How does a small helical protein grip a surface where oily side chains sit among charged groups and exposed loop backbone? It has to cover the oily parts while supplying partners for any polar atoms it takes away from water. That is the problem posed by this site on a DUF1499 domain-containing protein from Vibrionaceae. Nothing here is measured at the bench: the structures and all changes in binding are a model's predictions.

The target sequence is: MNKSLIALLSGAALLVMQGCAQGDGTVNDKSRTPCGDKPNCVSSIDPREEYAVAPFVLVSDEVSMPRLVDAVLTLPGARVGTQEPGYARIEFVSSIMRFVDDVELRIDGENLIVRSESRVGYSDFGVNRKRVEALRTLLQEKGFIQ

The starting minibinder, 79 residues long, is: GEAERKRKMHAAIKELKAEIAALLNPEKKKDFLRQVNGFQAEHGEEFDEELSYELLRFVKATPELAPLFESPAFKELAQ

Predicted structure:
Amino acid sequence: MNKSLIALLSGAALLVMQGCAQGDGTVNDKSRTPCGDKPNCVSSIDPREEYAVAPFVLVSDEVSMPRLVDAVLTLPGARVGTQEPGYARIEFVSSIMRFVDDVELRIDGENLIVRSESRVGYSDFGVNRKRVEALRTLLQEKGFIQ
Amino acid sequence: GEAERKRKMHAAIKELKAEIAALLNPEKKKDFLRQVNGFQAEHGEEFDEELSYELLRFVKATPELAPLFESPAFKELAQ
């Protein structure tokens, strides 16, 4: 009797539903979590200087996550991992070695919480900070943040 | 200035690439060189800064490349 096999495949299909599993985004959300101890992460909510980035201040409550995501997707290597009304995780895949860094955006009142973290490797050599500052410039140019 | 910085970066990339290839086993070496050579052929030196970050991260993510932490080329790119 292979009903257990069918249930396992159904469960695996739920786990493999290519980011379309609408609940998985909330489980993976690290946007409100400080960085760890590896020099491969920056966050707007981390108080430690080596991990901190300056706040992202939205110009108004009319700046929606879809508009923010559309802008982020113009950056090289970006693809949507998870997107919800007030939260998004964008995966950045590097051109050569295919390192994946996760950029998380969360609208929190007038602020946009931003976190960027590498999945592998001890050090990102400042790549996550460089990306976050490029994102800041882009969003300022588009008129989304101050 | 900027021209000297780019020249040093290009030279360090060339040296670090060779040092990485020398330490990898044959299968990893083949894959590594194919990817890096392909990127360089497509983009030339215009994207050397991105390539340098990729090489640095690869060294730090690959246990057998740990001897390269002391490489002058690695240090030049990591500064």

The binder lays its third helix across two target loops, one bearing Ile96 and Met97 and the other Phe125, with its second and fifth helices adding contacts.

## A hydroxyl at position 58

What follows from changing phenylalanine 58 to tyrosine in the binder's third helix? Predicted affinity increases, and this mutant becomes the best design so far. The phenylalanine lies against target Met97 and Phe99, whereas the tyrosine keeps only Met97, and binder Glu54 stops packing against that methionine. The added hydroxyl has no evident partner, so the contacts do not explain the gain.

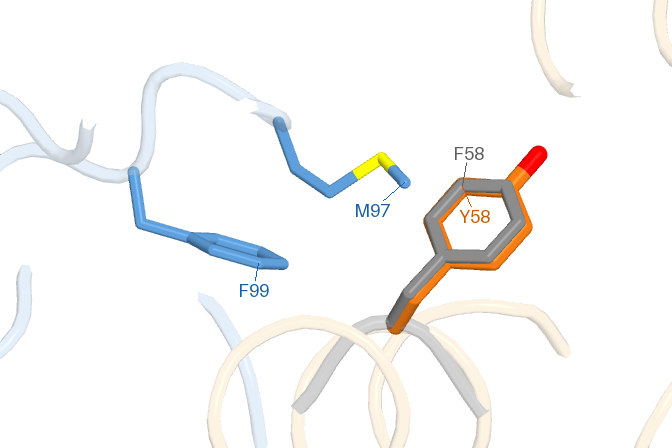
Phenylalanine 58 to tyrosine, with the old side chain gray, the new one orange, and target Met97 and Phe99 blue. Each close-up shows one of several predicted models, with close polar atoms joined by dashes; the text counts only contacts that most of the models share.

## A hydroxyl at position 74

How does the same swap fare in the fifth helix, as phenylalanine 74 to tyrosine? Here it brings a predicted loss. Phe74 rests against target Phe125, but the tyrosine only grazes it. A more polar ring probably settles less well into this hydrophobic contact, and Phe74 stays.

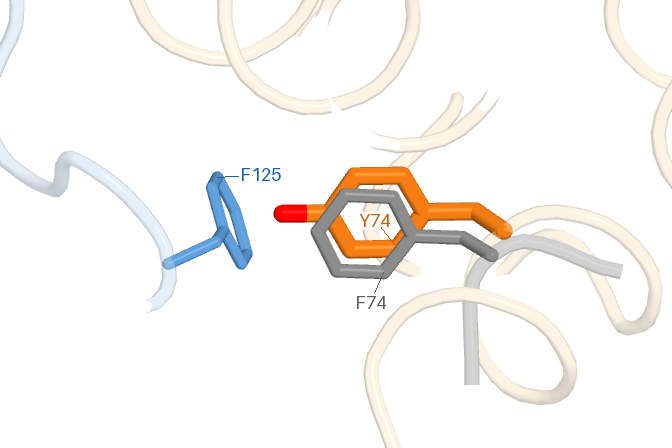
Phenylalanine 74 to tyrosine, beside target Phe125.

## A hydrocarbon at position 50

What if the third helix gives up an acid, through glutamate 50 to leucine? Predicted affinity is much lower. The glutamate's hydrogen bond to target Ser95 disappears, the leucine meets target Pro76, and the binder shifts. Binder Phe39 and Leu51 leave target Ile96, while binder Phe32 moves onto it from Met97 and binder Gln35 settles against Ser95 and Ile96. The hydrogen bond may help hold the helix in register.

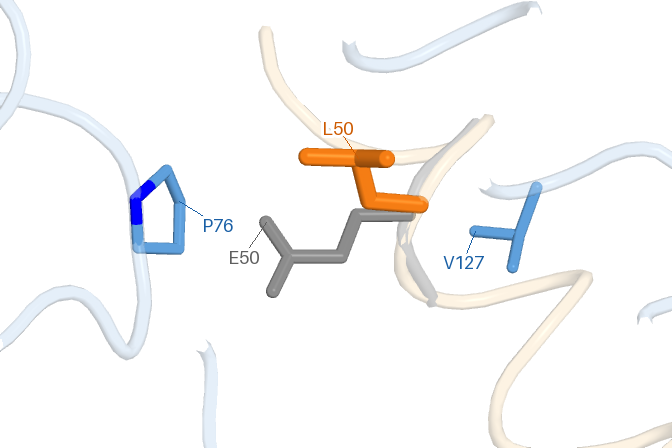
Glutamate 50 to leucine, with target Pro76 and Val127 and the old binder laid onto the new pose.

## A branched side chain at position 54

One turn along, what does glutamate 54 to threonine do? It causes a large predicted loss. Glu54 hydrogen bonds to target Ser94 and to the backbone of Ser95, Ile96 and Met97. Threonine trades that network for packing against Ile96, Met97 and Phe99. Binder Gln35 picks up a backbone hydrogen bond to target Met97, but this apparently cannot replace a carboxylate that gathers several donors at once.

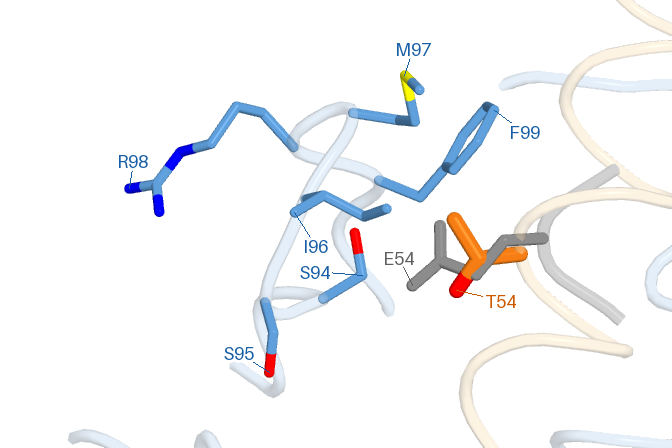
Glutamate 54 to threonine, along the target stretch from Ser94 to Phe99.

## A smaller side chain at position 58

What happens when a hydroxyl stays but the ring goes, in tyrosine 58 to threonine? Predicted affinity decreases. Tyrosine sits against target Met97, while threonine makes only glancing contact with Met97 and Phe99. It is probably too short to cover the methionine, whose flexible, sulfur-containing side chain pairs well with aromatic rings.

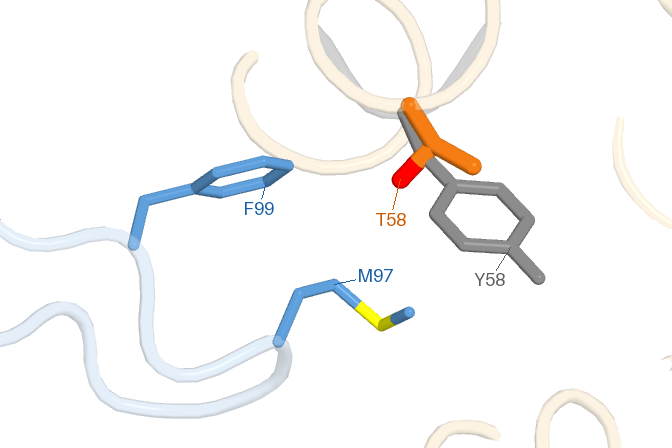
Tyrosine 58 to threonine, near target Met97 and Phe99.

## A charge at position 35

How does the second helix take glutamine 35 to lysine? The result is a predicted gain, and Lys35 joins Tyr58 in the best design so far. Both side chains merely brush target Ile96 and Met97, so the contacts offer no clear reason for the difference.

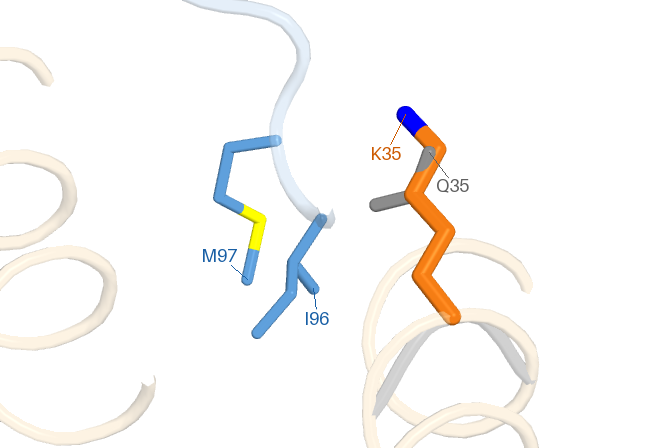
Glutamine 35 to lysine, near target Ile96 and Met97, with the old binder superimposed on the new pose.

## An aliphatic side chain at position 58

What comes of a purely hydrophobic replacement, tyrosine 58 to isoleucine? Predicted affinity decreases sharply. Isoleucine touches both target Met97 and Phe99, where tyrosine touches only Met97, but binder Phe32 loses Met97 and binder Arg57 loses target Asp124. Isoleucine and threonine both branch close to the backbone, a shape that may fit here less well than a flat ring.

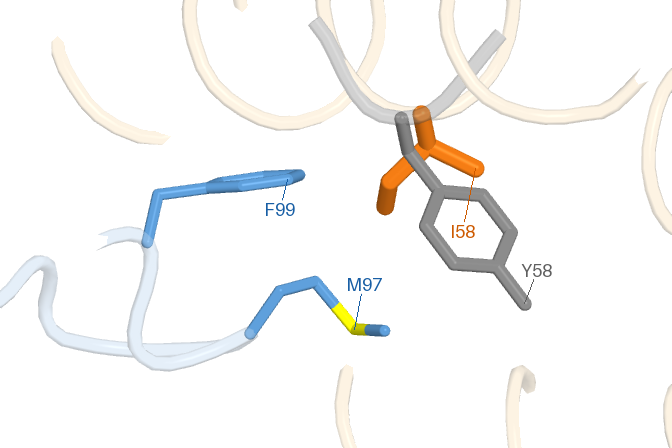
Tyrosine 58 to isoleucine, with target Met97 and Phe99.

## More bulk at position 78

What is the effect of enlarging alanine 78 to leucine in the fifth helix? This mutant's predicted affinity is lower. Either residue contacts target Phe125, so the extra carbons find no new partner. Space beside the ring may be limited, although the contacts alone do not establish that.

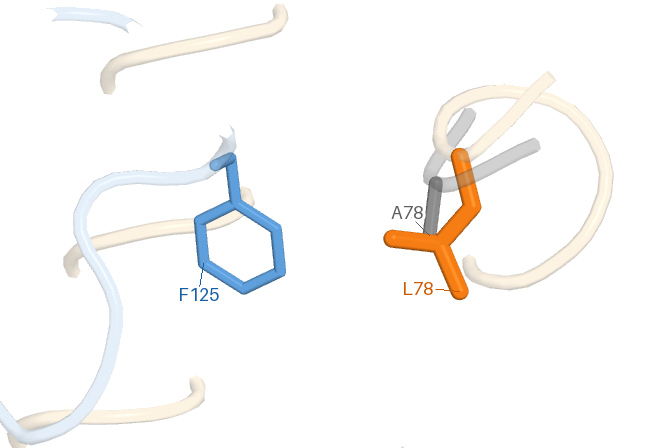
Alanine 78 to leucine, next to target Phe125.

## A ring at position 57

In the middle of the third helix, what does arginine 57 to phenylalanine bring? There is a large predicted loss, and the model can no longer place the binder reliably. Arg57 lies against target Phe99, Asp124 and Phe125, forms a salt bridge with Asp101 and hydrogen bonds to Ser118. Phenylalanine removes a positive charge near target Arg131, but any relief seems outweighed by its inability to make either polar bond.

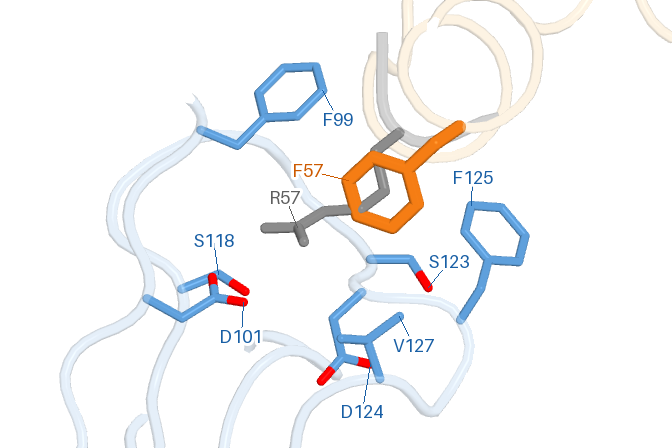
Arginine 57 to phenylalanine, among target Phe99, Asp101, Ser118 and Phe125.

## A branched side chain at position 57

And with a smaller hydrophobic group, arginine 57 to isoleucine? Again predicted affinity is far lower than for the best design so far. Isoleucine retains the packing against target Phe99 and Phe125 but lacks the bonds to Asp101 and Ser118. New packing by binder Lys35 and Glu54 does not compensate, which suggests that arginine's polar tip supplies much of its value.

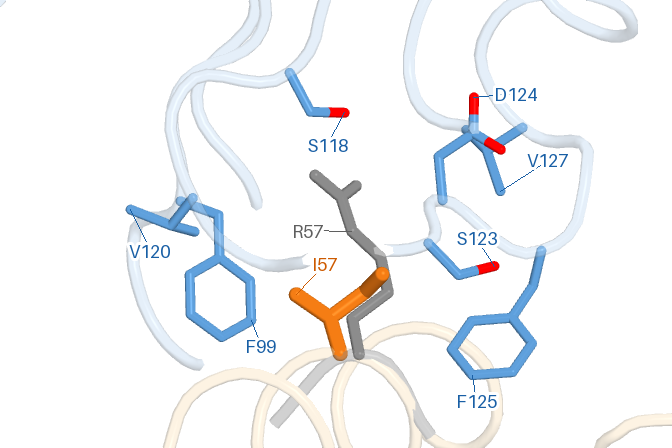
Arginine 57 to isoleucine, with target Phe99, Ser118, Asp124 and Phe125.

## A charge at position 56

Next door, how does leucine 56 to lysine turn out? The predicted loss is large. Lysine still meets target Phe125, as leucine does, but binder Phe74 loses that ring and binder Arg57 loses target Asp124. Contacts appear elsewhere, including binder Ala61 with target Phe99 and Val120. A likely cost is that a charged group disturbs the hydrophobic cluster around Phe125.

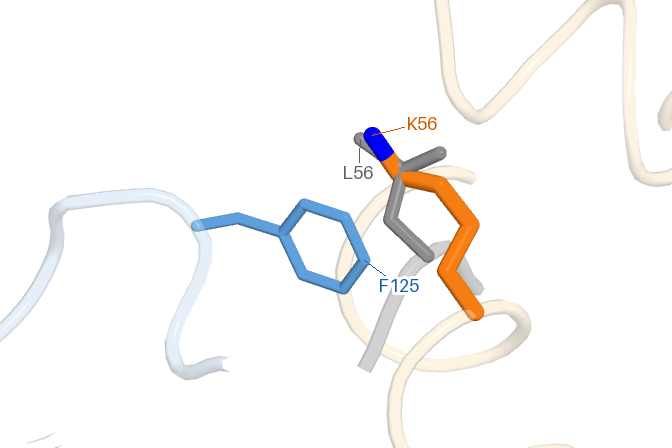
Leucine 56 to lysine, beside target Phe125.

## A different base at position 57

What if the positive charge is conserved, with arginine 57 to lysine? Predicted affinity decreases greatly, and no trustworthy bound arrangement emerges, so the new contacts cannot be read. Arginine's longer reach and flat guanidinium group may let it engage target Asp101 and Ser118 together in a way that lysine's single amino group cannot.

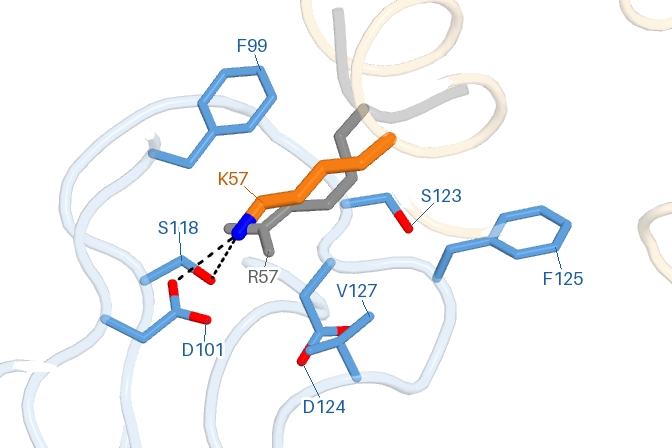
Arginine 57 to lysine, among target Phe99, Asp101, Ser118 and Phe125.

## A charge reversal at position 54

How does the interface respond to glutamate 54 to arginine? Predicted affinity is much lower, and the binder's placement becomes uncertain. Glutamate accepts hydrogen bonds from target Ser94 and the adjoining loop backbone. Arginine is bulkier and is itself a donor, so it is presumably a poor match for those groups.

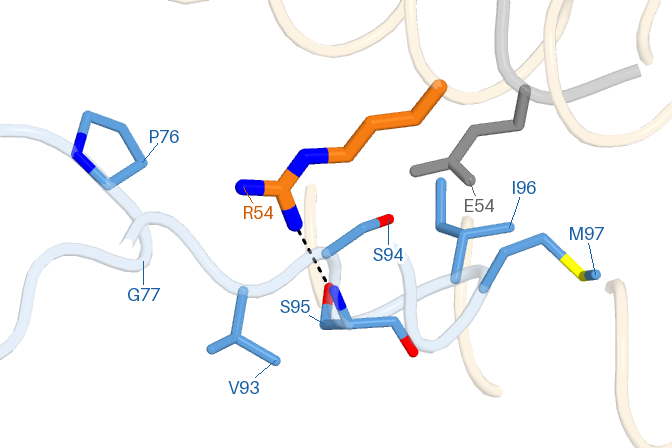
Glutamate 54 to arginine, with target Pro76, Gly77 and Val93 through Met97.

## A shorter acid at position 54

What difference does one methylene make, in glutamate 54 to aspartate? It amounts to a large predicted loss. Aspartate keeps the hydrogen bonds to target Ser94 and the backbone of Ile96 and Met97, but misses the backbone of Ser95. Taken with threonine and arginine, this suggests that the loop calls for both a carboxylate and glutamate's reach.

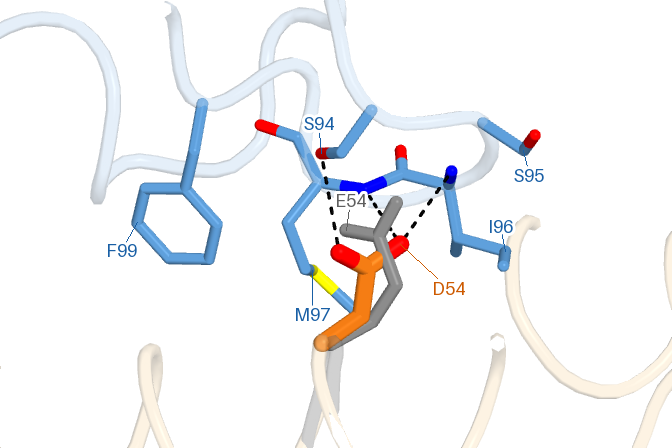
Glutamate 54 to aspartate, by target Ser94 through Met97 and Phe99, with the old binder laid onto the new pose.

## A shorter acid at position 46

What does the same shortening do earlier in the third helix, as glutamate 46 to aspartate? Predicted affinity is essentially unchanged, and Glu46 is retained. Neither acid has a lasting contact with the target, which probably explains why length matters so little here.

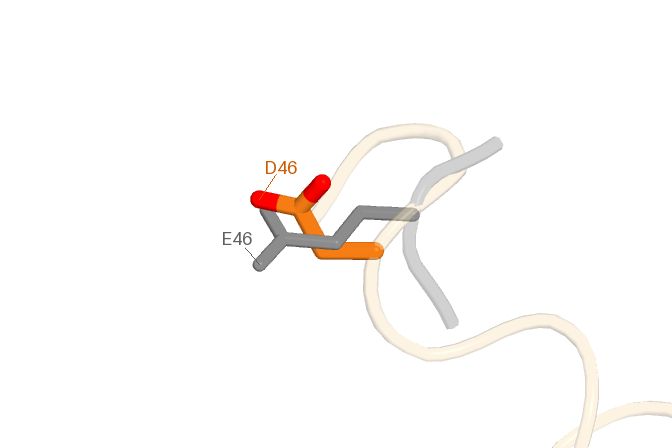
Glutamate 46 to aspartate, with no target residue close enough to draw.

## A small side chain at position 53

What follows from trimming tyrosine 53 to serine in the third helix? Predicted affinity stays about level, and the best design so far keeps its tyrosine. The ring lies against target Phe125 and Val127, while serine scarcely reaches Val127. The contacts do not explain why this costs so little, a reminder that visible packing need not contribute much.

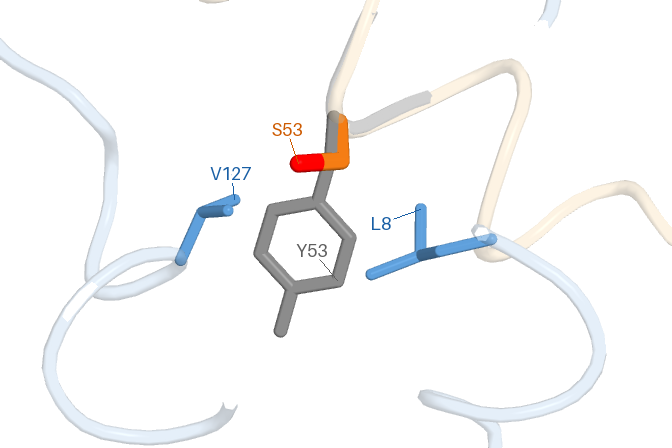
Tyrosine 53 to serine, with target Leu8 and Val127 and the old binder superimposed on the new pose.

## A charge reversal at position 60

Toward the far end of the third helix, what does lysine 60 to aspartate do? It gives a large predicted gain, and the mutation is kept. Lysine simply leans on target Phe125. Aspartate preserves that contact, adds packing against Tyr122 and hydrogen bonds to the backbone of Tyr122 and Ser123, although binder Arg57 loses target Asp124. The short carboxylate appears to secure this loop much as binder Glu54 secures the other.

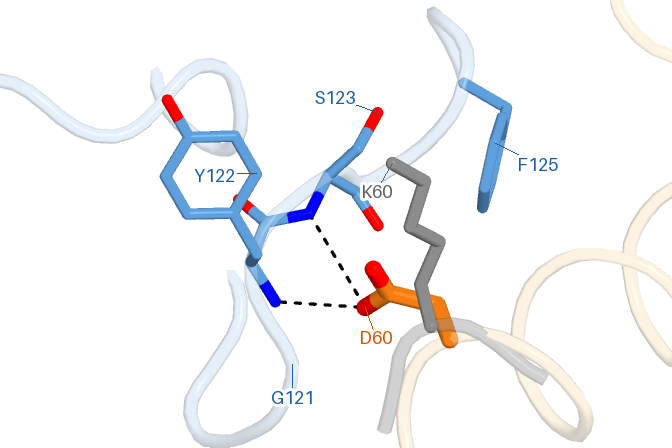
Lysine 60 to aspartate, with target Gly121, Tyr122, Ser123 and Phe125.

## What this target wants from a binder

The best design overall combines phenylalanine 58 to tyrosine, glutamine 35 to lysine and lysine 60 to aspartate. Its predicted affinity is far higher than that of the start, and its interface is modelled with confidence.

Its sequence is: GEAERKRKMHAAIKELKAEIAALLNPEKKKDFLRKVNGFQAEHGEEFDEELSYELLRYVDATPELAPLFESPAFKELAQ

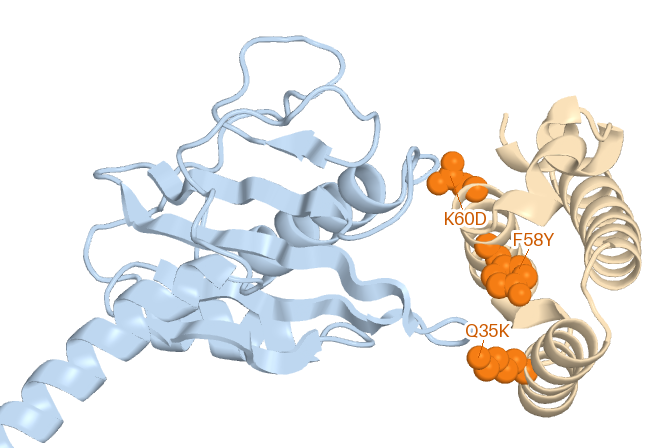
The whole final complex, with the target pale blue, the binder pale orange and the side chains that differ from the start as orange spheres.

The predictions favor a helix that presents closely matched polar groups. Binder Glu54 and Glu50 hold the target segment from Ser94 to Met97, binder Asp60 holds the backbone of target Tyr122 and Ser123, and binder Arg57 reaches target Asp101 and Ser118. Charge alone does not seem sufficient, since even aspartate at 54 and lysine at 57 bring large predicted losses.

Around these anchors, the predictions favor hydrophobic cover: binder Leu56, Phe74 and a small Ala78 around target Phe125, and tyrosine at 58 against target Met97. Binder Phe32 and Phe39 also cover the Met97 loop, and binder Glu49 pairs with target Lys130, though no mutant tests them. Lysine is preferred to glutamine at binder position 35 for reasons that remain unclear, while positions 46 and 53 tolerate the replacements tried.

By the same predictions, a binder should avoid exchanging its polar anchors for hydrophobic groups, reversing the charge at 54, or putting threonine or isoleucine at 58. Beside target Phe125, it should avoid lysine at 56, an added hydroxyl at 74 and the bulk of leucine at 78.